# An antibody Fv against a Cellvibrio DUF4034 protein

A tryptophan on a helix, flanked by aliphatic and charged side chains, marked the site on the target, a DUF4034 domain-containing protein from Cellvibrio. All structures and binding outcomes here were computed, and none was measured.

Target sequence, possibly one domain of the protein: MSIYVSDLRAQIIKPCLEALGDFSDSNADLLLGTATQESLLREHHYYAERQGLGIYRITSEKHRDVWDKYLIQFPELASSVRGFASQQQFLKNPHQELISNWGYATAIAWMIYKSNNTELGKTVDVNGLAQLWAKCFDNGTGCVRNAEEFISTYCSTMNAEDNHKLVA

Starting Fv: VH: EVQLVESGGGLVQPGGSLRLSCAASGFTFSNAYMNWVRQAPGKGLEWVSYINPDSSEIYYADSVKGRFTISRDNAKNSLYLQMNSLRAEDTAVYYCARAFYFPGRPTDFSHWGQGTLVTVSS VL: DIQLTQSPSSLSASVGDRVTITCQASQDIYISLNWYQQKPGKAPKLLIYDAAYLQTGVPSRFSGSGSGTDFTFTISSLQPEDIATYYCQQSYDPSGTTFGGGTKVEIK

Here is the predicted structure of the unmutated complex.
Amino acid sequence: MSIYVSDLRAQIIKPCLEALGDFSDSNADLLLGTATQESLLREHHYYAERQGLGIYRITSEKHRDVWDKYLIQFPELASSVRGFASQQQFLKNPHQELISNWGYATAIAWMIYKSNNTELGKTVDVNGLAQLWAKCFDNGTGCVRNAEEFISTYCSTMNAEDNHKLVA
Amino acid sequence: EVQLVESGGGLVQPGGSLRLSCAASGFTFSNAYMNWVRQAPGKGLEWVSYINPDSSEIYYADSVKGRFTISRDNAKNSLYLQMNSLRAEDTAVYYCARAFYFPGRPTDFSHWGQGTLVTVSS
Amino acid sequence: DIQLTQSPSSLSASVGDRVTITCQASQDIYISLNWYQQKPGKAPKLLIYDAAYLQTGVPSRFSGSGSGTDFTFTISSLQPEDIATYYCQQSYDPSGTTFGGGTKVEIK
């Protein structure tokens, strides 16, 4: 499965953040940079203690922890996040939604950031975004995160004229 | 400190009725997926019934369907099981069980009460 | 209904032994299998969920593995406090969740 970076931002990330009341260009760019960097790490076999799923490489254990340790505190937010998941497929194989449902995967990735940082939306440059990713995006893989790699990936993939593709 | 305390068990004749209660504390009951599970003396575990947070989704085991009714009162942090037309084979310890909040697995029983004994005999 | 066949129904082992219990589902349930411990006279306690993940506070000598139809529960070094009956449970079908028949573990 693949998606153009411009389509991921415009068709998935922006509408997800708008529905959650958290849209800004900073937050959208953070999630887009996160998806591109995590997809690169998956493709290049970077060390991880646990297998991450989908474009954000979120482990099934972390997926459950987002609900059981964070969303349980915020019923209205939890209801909004549940609304991104399918009705039937989610009950049969809820972790598959992280792979096949990029809207839901984006919502869960955003909850990881919200659970770990209260200063979201204030960062305006790639260095700040890279620091947020390296410090706050605990997706459960145990992978060491290098902010310089995020910056390199971000700068090489965020040119709209190139229309880069992500492989899920 | 999640606590689940069952009550209402006792001795009843075949064909009789009982209402079990489960008092919950230490968590937000109104968003919890709740279940009843029973265990006949010396036997294994048998799931009985499930109810979601707003009572819009309810399931029963075939062995109790039509005779038992699960309900909840979120204002009182209480789960109920109304048991009618009781039979000898309904004799068991009845457990109140709370699932994880994760909505994709509403029957992963993370916490259990200590149970209440229901004895159905003449 | 999804049937779970749990083996063995009982076993005796010495302190320090590795203990292995199996659970076989009548259809593919992916990883939706849990393991519970029930000590005599007590309520069940969740040990493992999603086939392999330890519940908070559960000692690391307990482990689980498997997917599809074949699942394994292991105690790497049996302790005296592990005397209990162990149950597998499929949570794949919330309208009809079922338990295995149980495995009684005793110390020789």
């Amino acid at each position: 499965m693949s998606i153009y970076v411009s389509d991921l931002r415009a068709q998935i990330i922006k509408p997800c953040l708008e529905a959650l009341g958290d849209f800004s260009d900073s937050n959208a760019d953070l999630l887009l940079g996160t998806a591109t960097q995590e997809s690169l790490l998956r493709e290049h076999h970077y060390y991880a203690e646990r297998q991450g799923l989908g474009i954000y490489r979120i482990t099934s254990e972390k997926h459950r922890d987002v609900w059981d340790k964070y969303l349980i505190q915020f019923p209205e937010l939890a209801s909004s996040v549940r609304g991104f998941a399918s009705q039937q497929q989610f009950l049969k194989n809820p972790h598959q939604e992280l792979i096949s449902n990029w809207g839901y995967a984006t919502a869960i990735a955003w909850m990881i950031y919200k659970s770990n940082n209260t200063e979201l939306g204030k960062t305006v440059d790639v260095n700040g975004l890279a620091q947020l990713w390296a410090k706050c995006f605990d997706n459960g893989t145990g992978c060491v995160r290098n902010a310089e790699e995020f910056i390199s990936t971000y700068c090489s993939t965020m040119n709209a004229e190139d229309n880069h593709k992500l492989v899920a | 400190e999640v606590q689940l305390v069952e009550s209402g068990g006792g001795l009843v004749q075949p064909g009789g009725s009982l209402r079990l209660s489960c008092a919950a504390s230490g968590f937000t009951f109104s968003n919890a997926y709740m279940n009843w599970v029973r265990q006949a003396p010396g036997k294994g575990l048998e799931w009985v019934s499930y109810i979601n947070p707003d009572s819009s989704e309810i399931y029963y085991a075939d062995s109790v369907k039509g005779r038992f009714t699960i309900s909840r009162d979120n204002a009182k942090n209480s789960l109920y099981l109304q048991m009618n037309s009781l039979r000898a084979e309904d004799t068991a310890v009845y457990y109140c069980a709370r699932a994880f909040y994760f909505p994709g697995r509403p029957t992963d029983f993370s916490h259990w009460g200590q149970g209440t004994l229901v004895t159905v005999s003449s | 209904d999804i049937q779970l066949t749990q083996s063995p129904s009982s076993l005796s082992a010495s302190v320090g032994d590795r203990v292995t219990i199996t659970c076989q589902a009548s259809q593919d349930i992916y990883i939706s299998l849990n393991w519970y411990q029930q000590k005599p006279g007590k309520a069940p306690k969740l040990l493992i969920y999603d086939a392999a993940y330890l519940q908070t506070g559960v000692p690391s000598r307990f482990s689980g593995s498997g997917s599809g139809t074949d699942f394994t529960f292991t105690i790497s070094s049996l302790q005296p406090e592990d005397i209990a009956t162990y149950y597998c449970q499929q949570s794949y079908d919330p309208s009809g969740t079922t338990f295995g028949g149980g495995t009684k573990v005793e110390i020789k």

Numbering ran sequentially along each chain, not by an antibody scheme. In the starting model, the heavy-chain CDR-H3 loop lay across target W67 and its neighbors, while the light chain met target S60, E61, R64 and H95. Each trial was compared with the reference, the best design up to that point.

## CDR-H3 around target W67 and D68

Trial 1 made heavy-chain F102→H. The phenylalanine had rested among target H63, R64, W67, F90, P94 and H95, its backbone hydrogen-bonded to D68. Introduced into the reference, the mutation produced a loss in predicted binding. Histidine kept only W67, F90 and P94, and the Fv moved, giving up light-chain hydrogen bonds to target S60 and H95. The smaller, more polar ring probably filled this pocket less well.

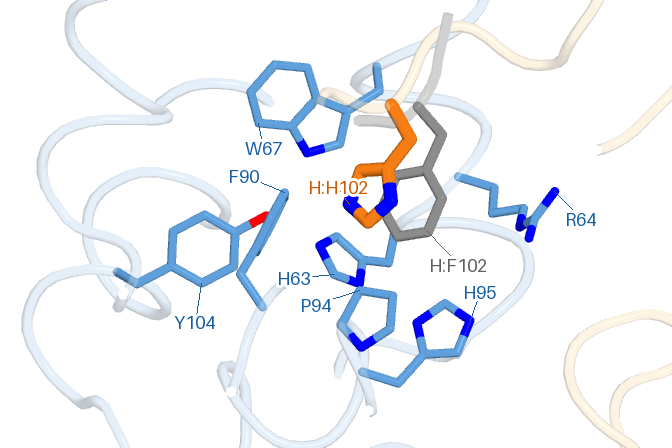
Heavy-chain F102→H near target H63, R64, W67, F90, P94 and H95, with the old side chain gray, the new one orange and target residues blue. The close-ups each come from a single predicted structure, whose polar contacts are dashed; the discussion ignores those that don't recur across predictions.

Trial 2 made heavy-chain F100→S, replacing a ring that had leaned against target D68. The predicted outcome was a gain, and this design became the reference. Serine hydrogen-bonded to D68, and the Fv resettled: heavy-chain R98 reached the D68 backbone, though light-chain D50 lost its salt bridge to target R64. A small hydroxyl group likely suited the carboxylate better than a hydrophobic ring had.

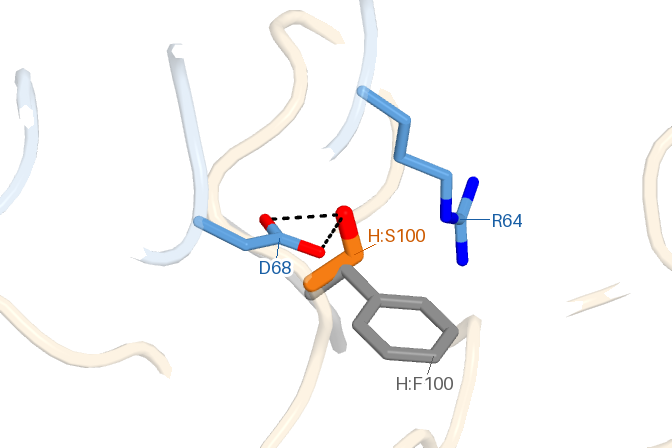
Heavy-chain F100→S beside target R64 and D68.

Trial 3 made heavy-chain F102→Y, adding a hydroxyl to the ring held by target H63, R64, W67, P94 and H95. Predicted binding dropped, and F102 stayed. Tyrosine kept those contacts and added hydrogen bonding to H95, while light-chain Y49 lost its bond to the target S60 backbone. The contacts did not clearly explain the loss, but with histidine also unfavorable, the pocket seemed to prefer a nonpolar ring.

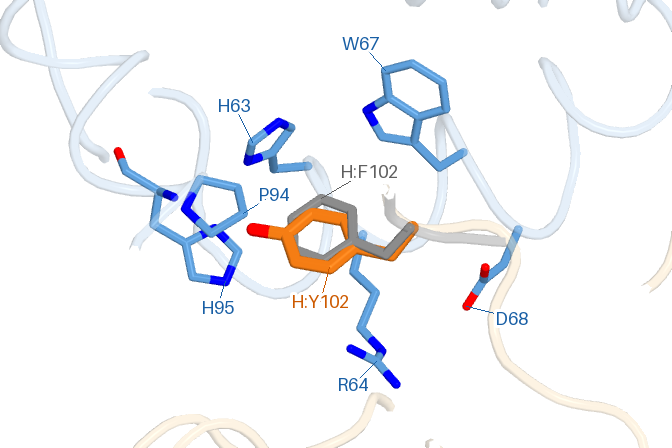
Heavy-chain F102→Y among target H63, R64, W67, D68, P94 and H95.

## The light-chain edge and the CDR-H3 flanks

Trial 4 paired heavy-chain S100→R with light-chain Y49→W. The serine had bonded to target D68; the tyrosine had lain against target R64 and hydrogen-bonded to H95 and the S60 backbone. Together the mutations produced a large predicted loss and were discarded. The complex could not be modelled reliably. Both side chains grew and may have crowded the interface, but their effects could not be separated.

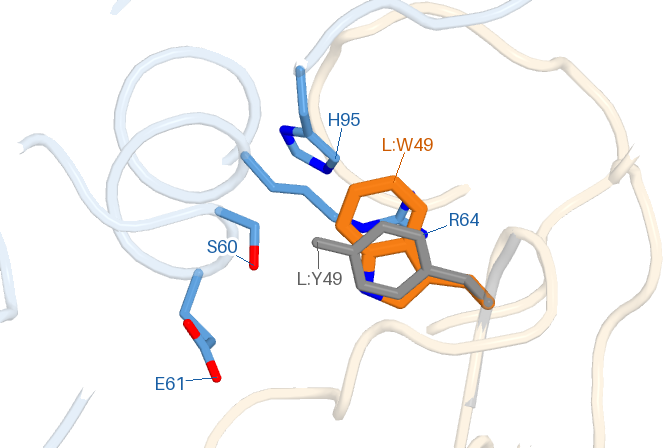
Light-chain Y49→W, laid onto the earlier design's pose, with target S60, E61, R64 and H95.

Trial 5 made light-chain Y53→T, removing a ring that touched target S60 and H95. Against the reference, the predicted outcome was a wash, so Y53 was retained. Threonine contacted S60 and E61. Light-chain D50 regained its salt bridge to target R64, but heavy-chain R105 brought a like charge close to that arginine. Such changes may have offset each other, and this edge did not appear to need an aromatic residue.

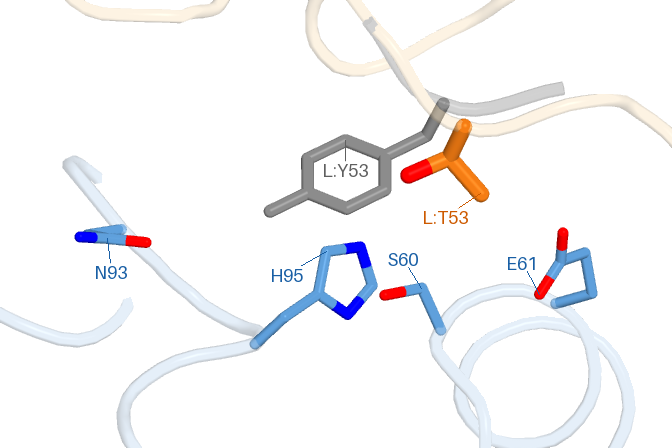
Light-chain Y53→T near target S60, E61, N93 and H95.

Trial 6 combined heavy-chain Y101→R with light-chain I31→A. The tyrosine had nestled against target W67, L71, I72 and A78, its backbone bonded to D68, whereas the isoleucine only grazed target K92. Predicted binding fell, and neither mutation was kept. Arginine preserved the backbone bond but touched only I72 of the hydrophobic patch, and alanine made no lasting contact. Lost aromatic packing was the likelier cause, though it was not isolated.

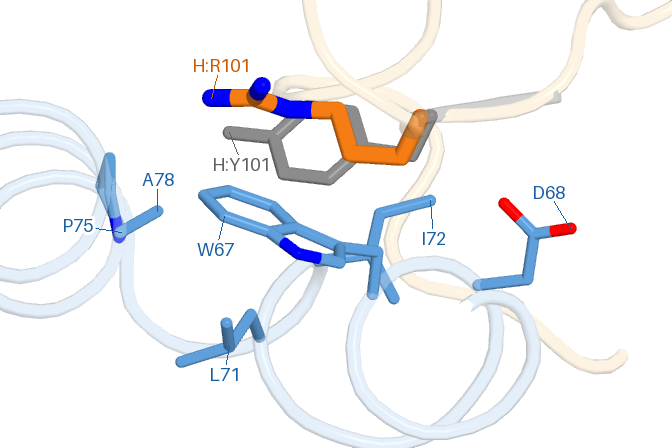
Heavy-chain Y101→R facing target W67, D68, L71, I72 and A78.

## The target F90 surface and the loop's supports

Trial 7 made heavy-chain P103→L, where proline had sat against target W67, R82 and F90. The mutation produced no net change in predicted binding, and the reference stood. Leucine lay against F90 and P94, with its backbone bonded to R82. Light-chain I31 also reached target P94, while heavy-chain R105 lost its bond to the target L91 backbone. One set of aliphatic contacts had apparently been traded for a comparable one.

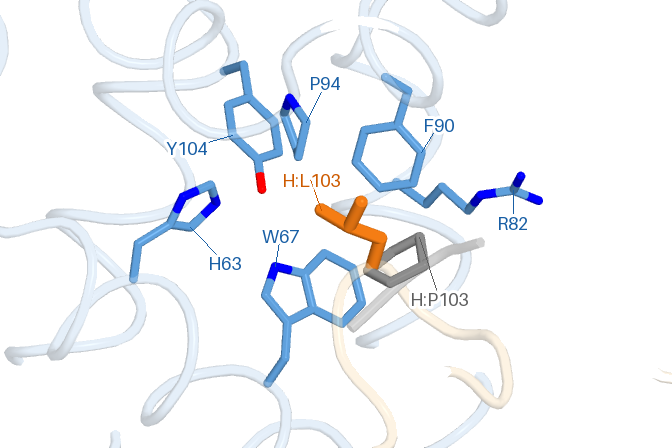
Heavy-chain P103→L with target W67, R82, F90 and P94.

Trial 8 joined heavy-chain N31→I and D108→E. The asparagine had touched target P75 and hydrogen-bonded to the I72 backbone; the aspartate had formed a salt bridge with target R64. The computed outcome was a loss, and the pair was set aside. Isoleucine contacted I72 and P75, and glutamate kept the salt bridge, but the Fv shifted and heavy-chain R98 and S100 both lost their bonds to target D68. Either mutation could have disturbed that polar network.

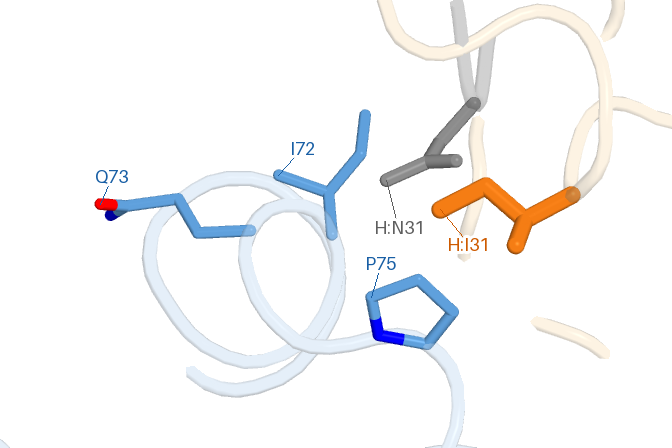
Heavy-chain N31→I beside target I72, Q73 and P75.

Trial 9 made heavy-chain P103→F, again replacing the proline next to target W67, R82 and F90. Predicted binding dropped sharply, so proline remained. Phenylalanine touched only F90, without the P94 contact or R82 bond that leucine had found. A bulky, rigid ring probably could not settle where an aliphatic chain could.

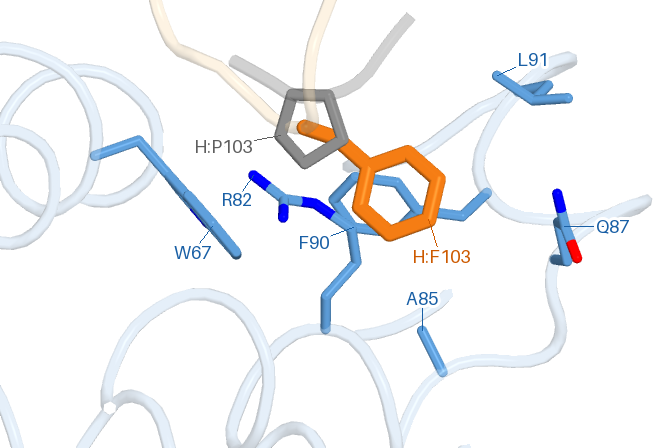
Heavy-chain P103→F near target W67, R82, F90 and L91.

Trial 10 combined heavy-chain S100→N and F102→Y, changing both the hydrogen-bond partner of target D68 and the ring between target W67 and H95. In the reference, they produced a large loss in predicted binding and were not adopted. No dependable binding arrangement emerged. Since F102→Y alone had cost less, asparagine seemed to add to the damage, perhaps by fitting poorly in serine's space.

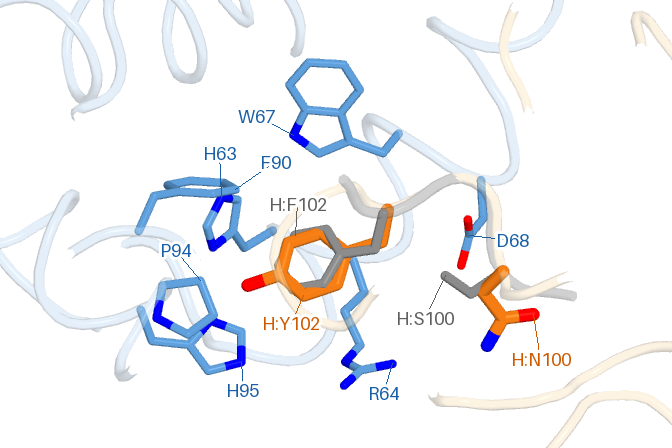
Heavy-chain S100→N and F102→Y with target H63, R64, W67, D68, P94 and H95.

## The target I72 patch and the neighboring loops

Trial 11 paired heavy-chain Y101→L and R105→V. The tyrosine had covered target W67, L71, I72 and A78, and the arginine had touched target P94 and bonded to the L91 backbone. The predicted outcome was a heavy loss, leaving the reference unchanged. The Fv could not be placed with confidence. Shortening both side chains may have removed support on either side of the loop tip.

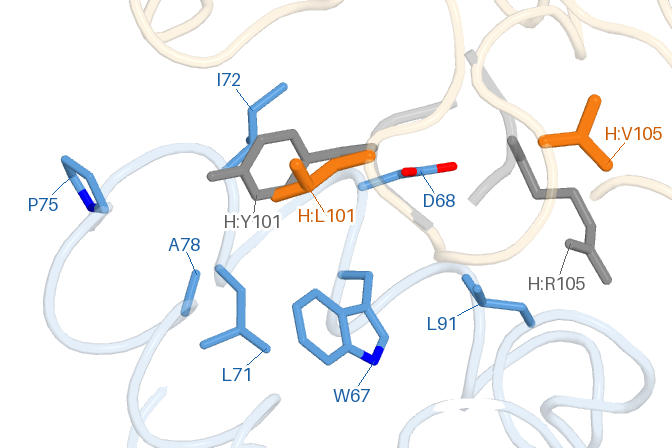
Heavy-chain Y101→L and R105→V with target W67, L71, I72, A78 and L91.

Trial 12 combined heavy-chain N31→L and Y101→L. The asparagine had met target P75 and the I72 backbone, next to the tyrosine's patch of W67, L71, I72 and A78. Predicted binding fell steeply, and both were dropped. L101 kept W67, I72 and the backbone bond to D68 but missed L71 and A78. L31 touched I72 and P75, and heavy-chain F27 and T28 gained contacts there. These apparently could not replace the tyrosine's reach, although N31→L may also have contributed.

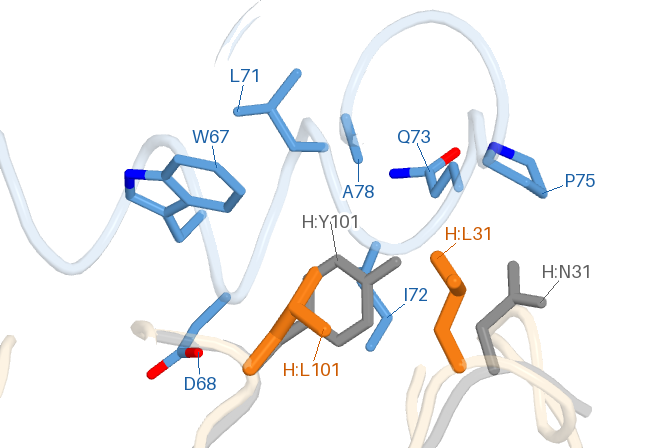
Heavy-chain N31→L and Y101→L with target W67, L71, I72, P75 and A78.

Trial 13 made heavy-chain P53→N and P103→M. P53, in CDR-H2, had no lasting target contact, while P103 had rested on target W67, R82 and F90. The pair produced a gain in predicted binding and formed the new reference. Methionine lay against F90 and P94, and N53 stayed clear of the target. As the Fv repositioned, heavy-chain Y33 reached target I72, S100 bonded to target R64, and Y101 gained a backbone-to-backbone hydrogen bond with target D68, though N31 and R98 lost hydrogen bonds. Methionine's flexibility may have helped, but leucine had reached the same residues without a gain, and an indirect effect of N53 was equally possible.

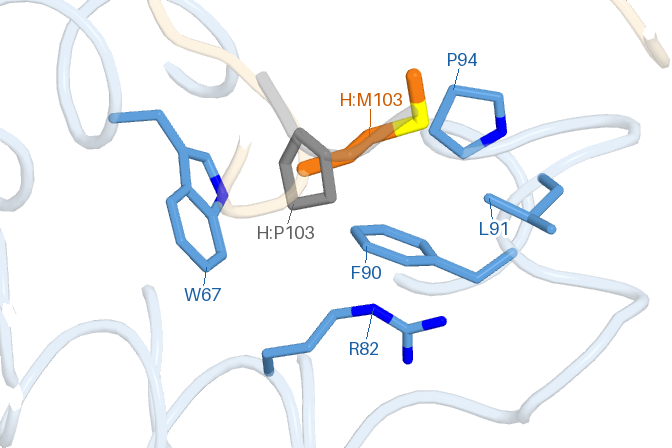
Heavy-chain P103→M with target W67, R82, F90, L91 and P94.

Trial 14 made heavy-chain N31→P and Y101→R. The asparagine by then touched target I72 and Q73, and the tyrosine still spanned W67, L71, I72 and A78 while bonding to D68 through its backbone. The predicted outcome was a large loss, and neither was carried forward. Proline made no lasting contact, arginine only brushed target R64 and D68, and in the shifted complex heavy-chain Y33 left I72. A charged side chain likely suited the hydrophobic patch poorly, though proline may have shared the blame.

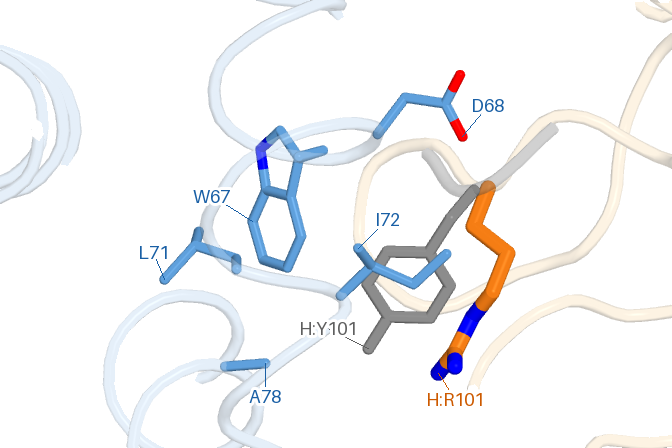
Heavy-chain Y101→R facing target W67, D68, L71, I72 and A78.

## The interface as a whole

The best design came from trial 13 and carried heavy-chain P53→N, F100→S and P103→M. Its interface was modelled with confidence, and its predicted binding was far better than the starting design's.

Final Fv: VH: EVQLVESGGGLVQPGGSLRLSCAASGFTFSNAYMNWVRQAPGKGLEWVSYINNDSSEIYYADSVKGRFTISRDNAKNSLYLQMNSLRAEDTAVYYCARASYFMGRPTDFSHWGQGTLVTVSS VL: DIQLTQSPSSLSASVGDRVTITCQASQDIYISLNWYQQKPGKAPKLLIYDAAYLQTGVPSRFSGSGSGTDFTFTISSLQPEDIATYYCQQSYDPSGTTFGGGTKVEIK

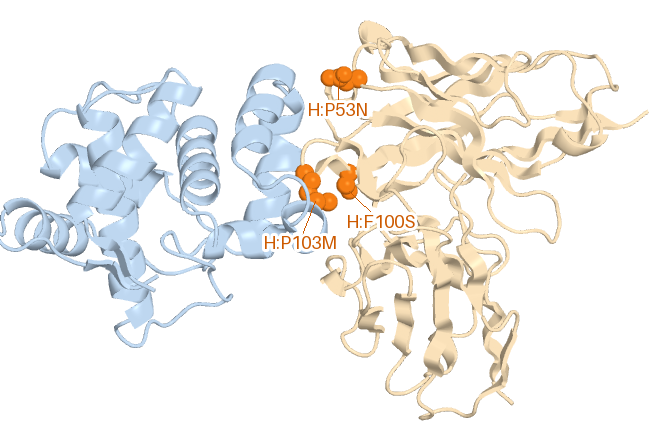
The final complex, with the target pale blue, the binder pale orange and side chains that differ from the start as orange spheres.

The predictions favored an aromatic pair around target W67: heavy-chain Y101 over L71, I72 and A78, with its backbone bonded to D68, and heavy-chain F102 among H63, R64, P94 and H95. They favored a small serine at heavy-chain 100, near target D68 and R64, and a proline or aliphatic chain at heavy-chain 103 against target F90, with methionine in the best design. That design also met target R64 with the carboxylates of heavy-chain D108 and light-chain D50, while light-chain 53 tolerated a smaller residue.

The predictions argued against polar rings at heavy-chain 102 and phenylalanine at 103. They also disfavored arginine or leucine at heavy-chain 101, arginine or asparagine at 100, and the loss of asparagine at 31, although those changes were seen only alongside other mutations.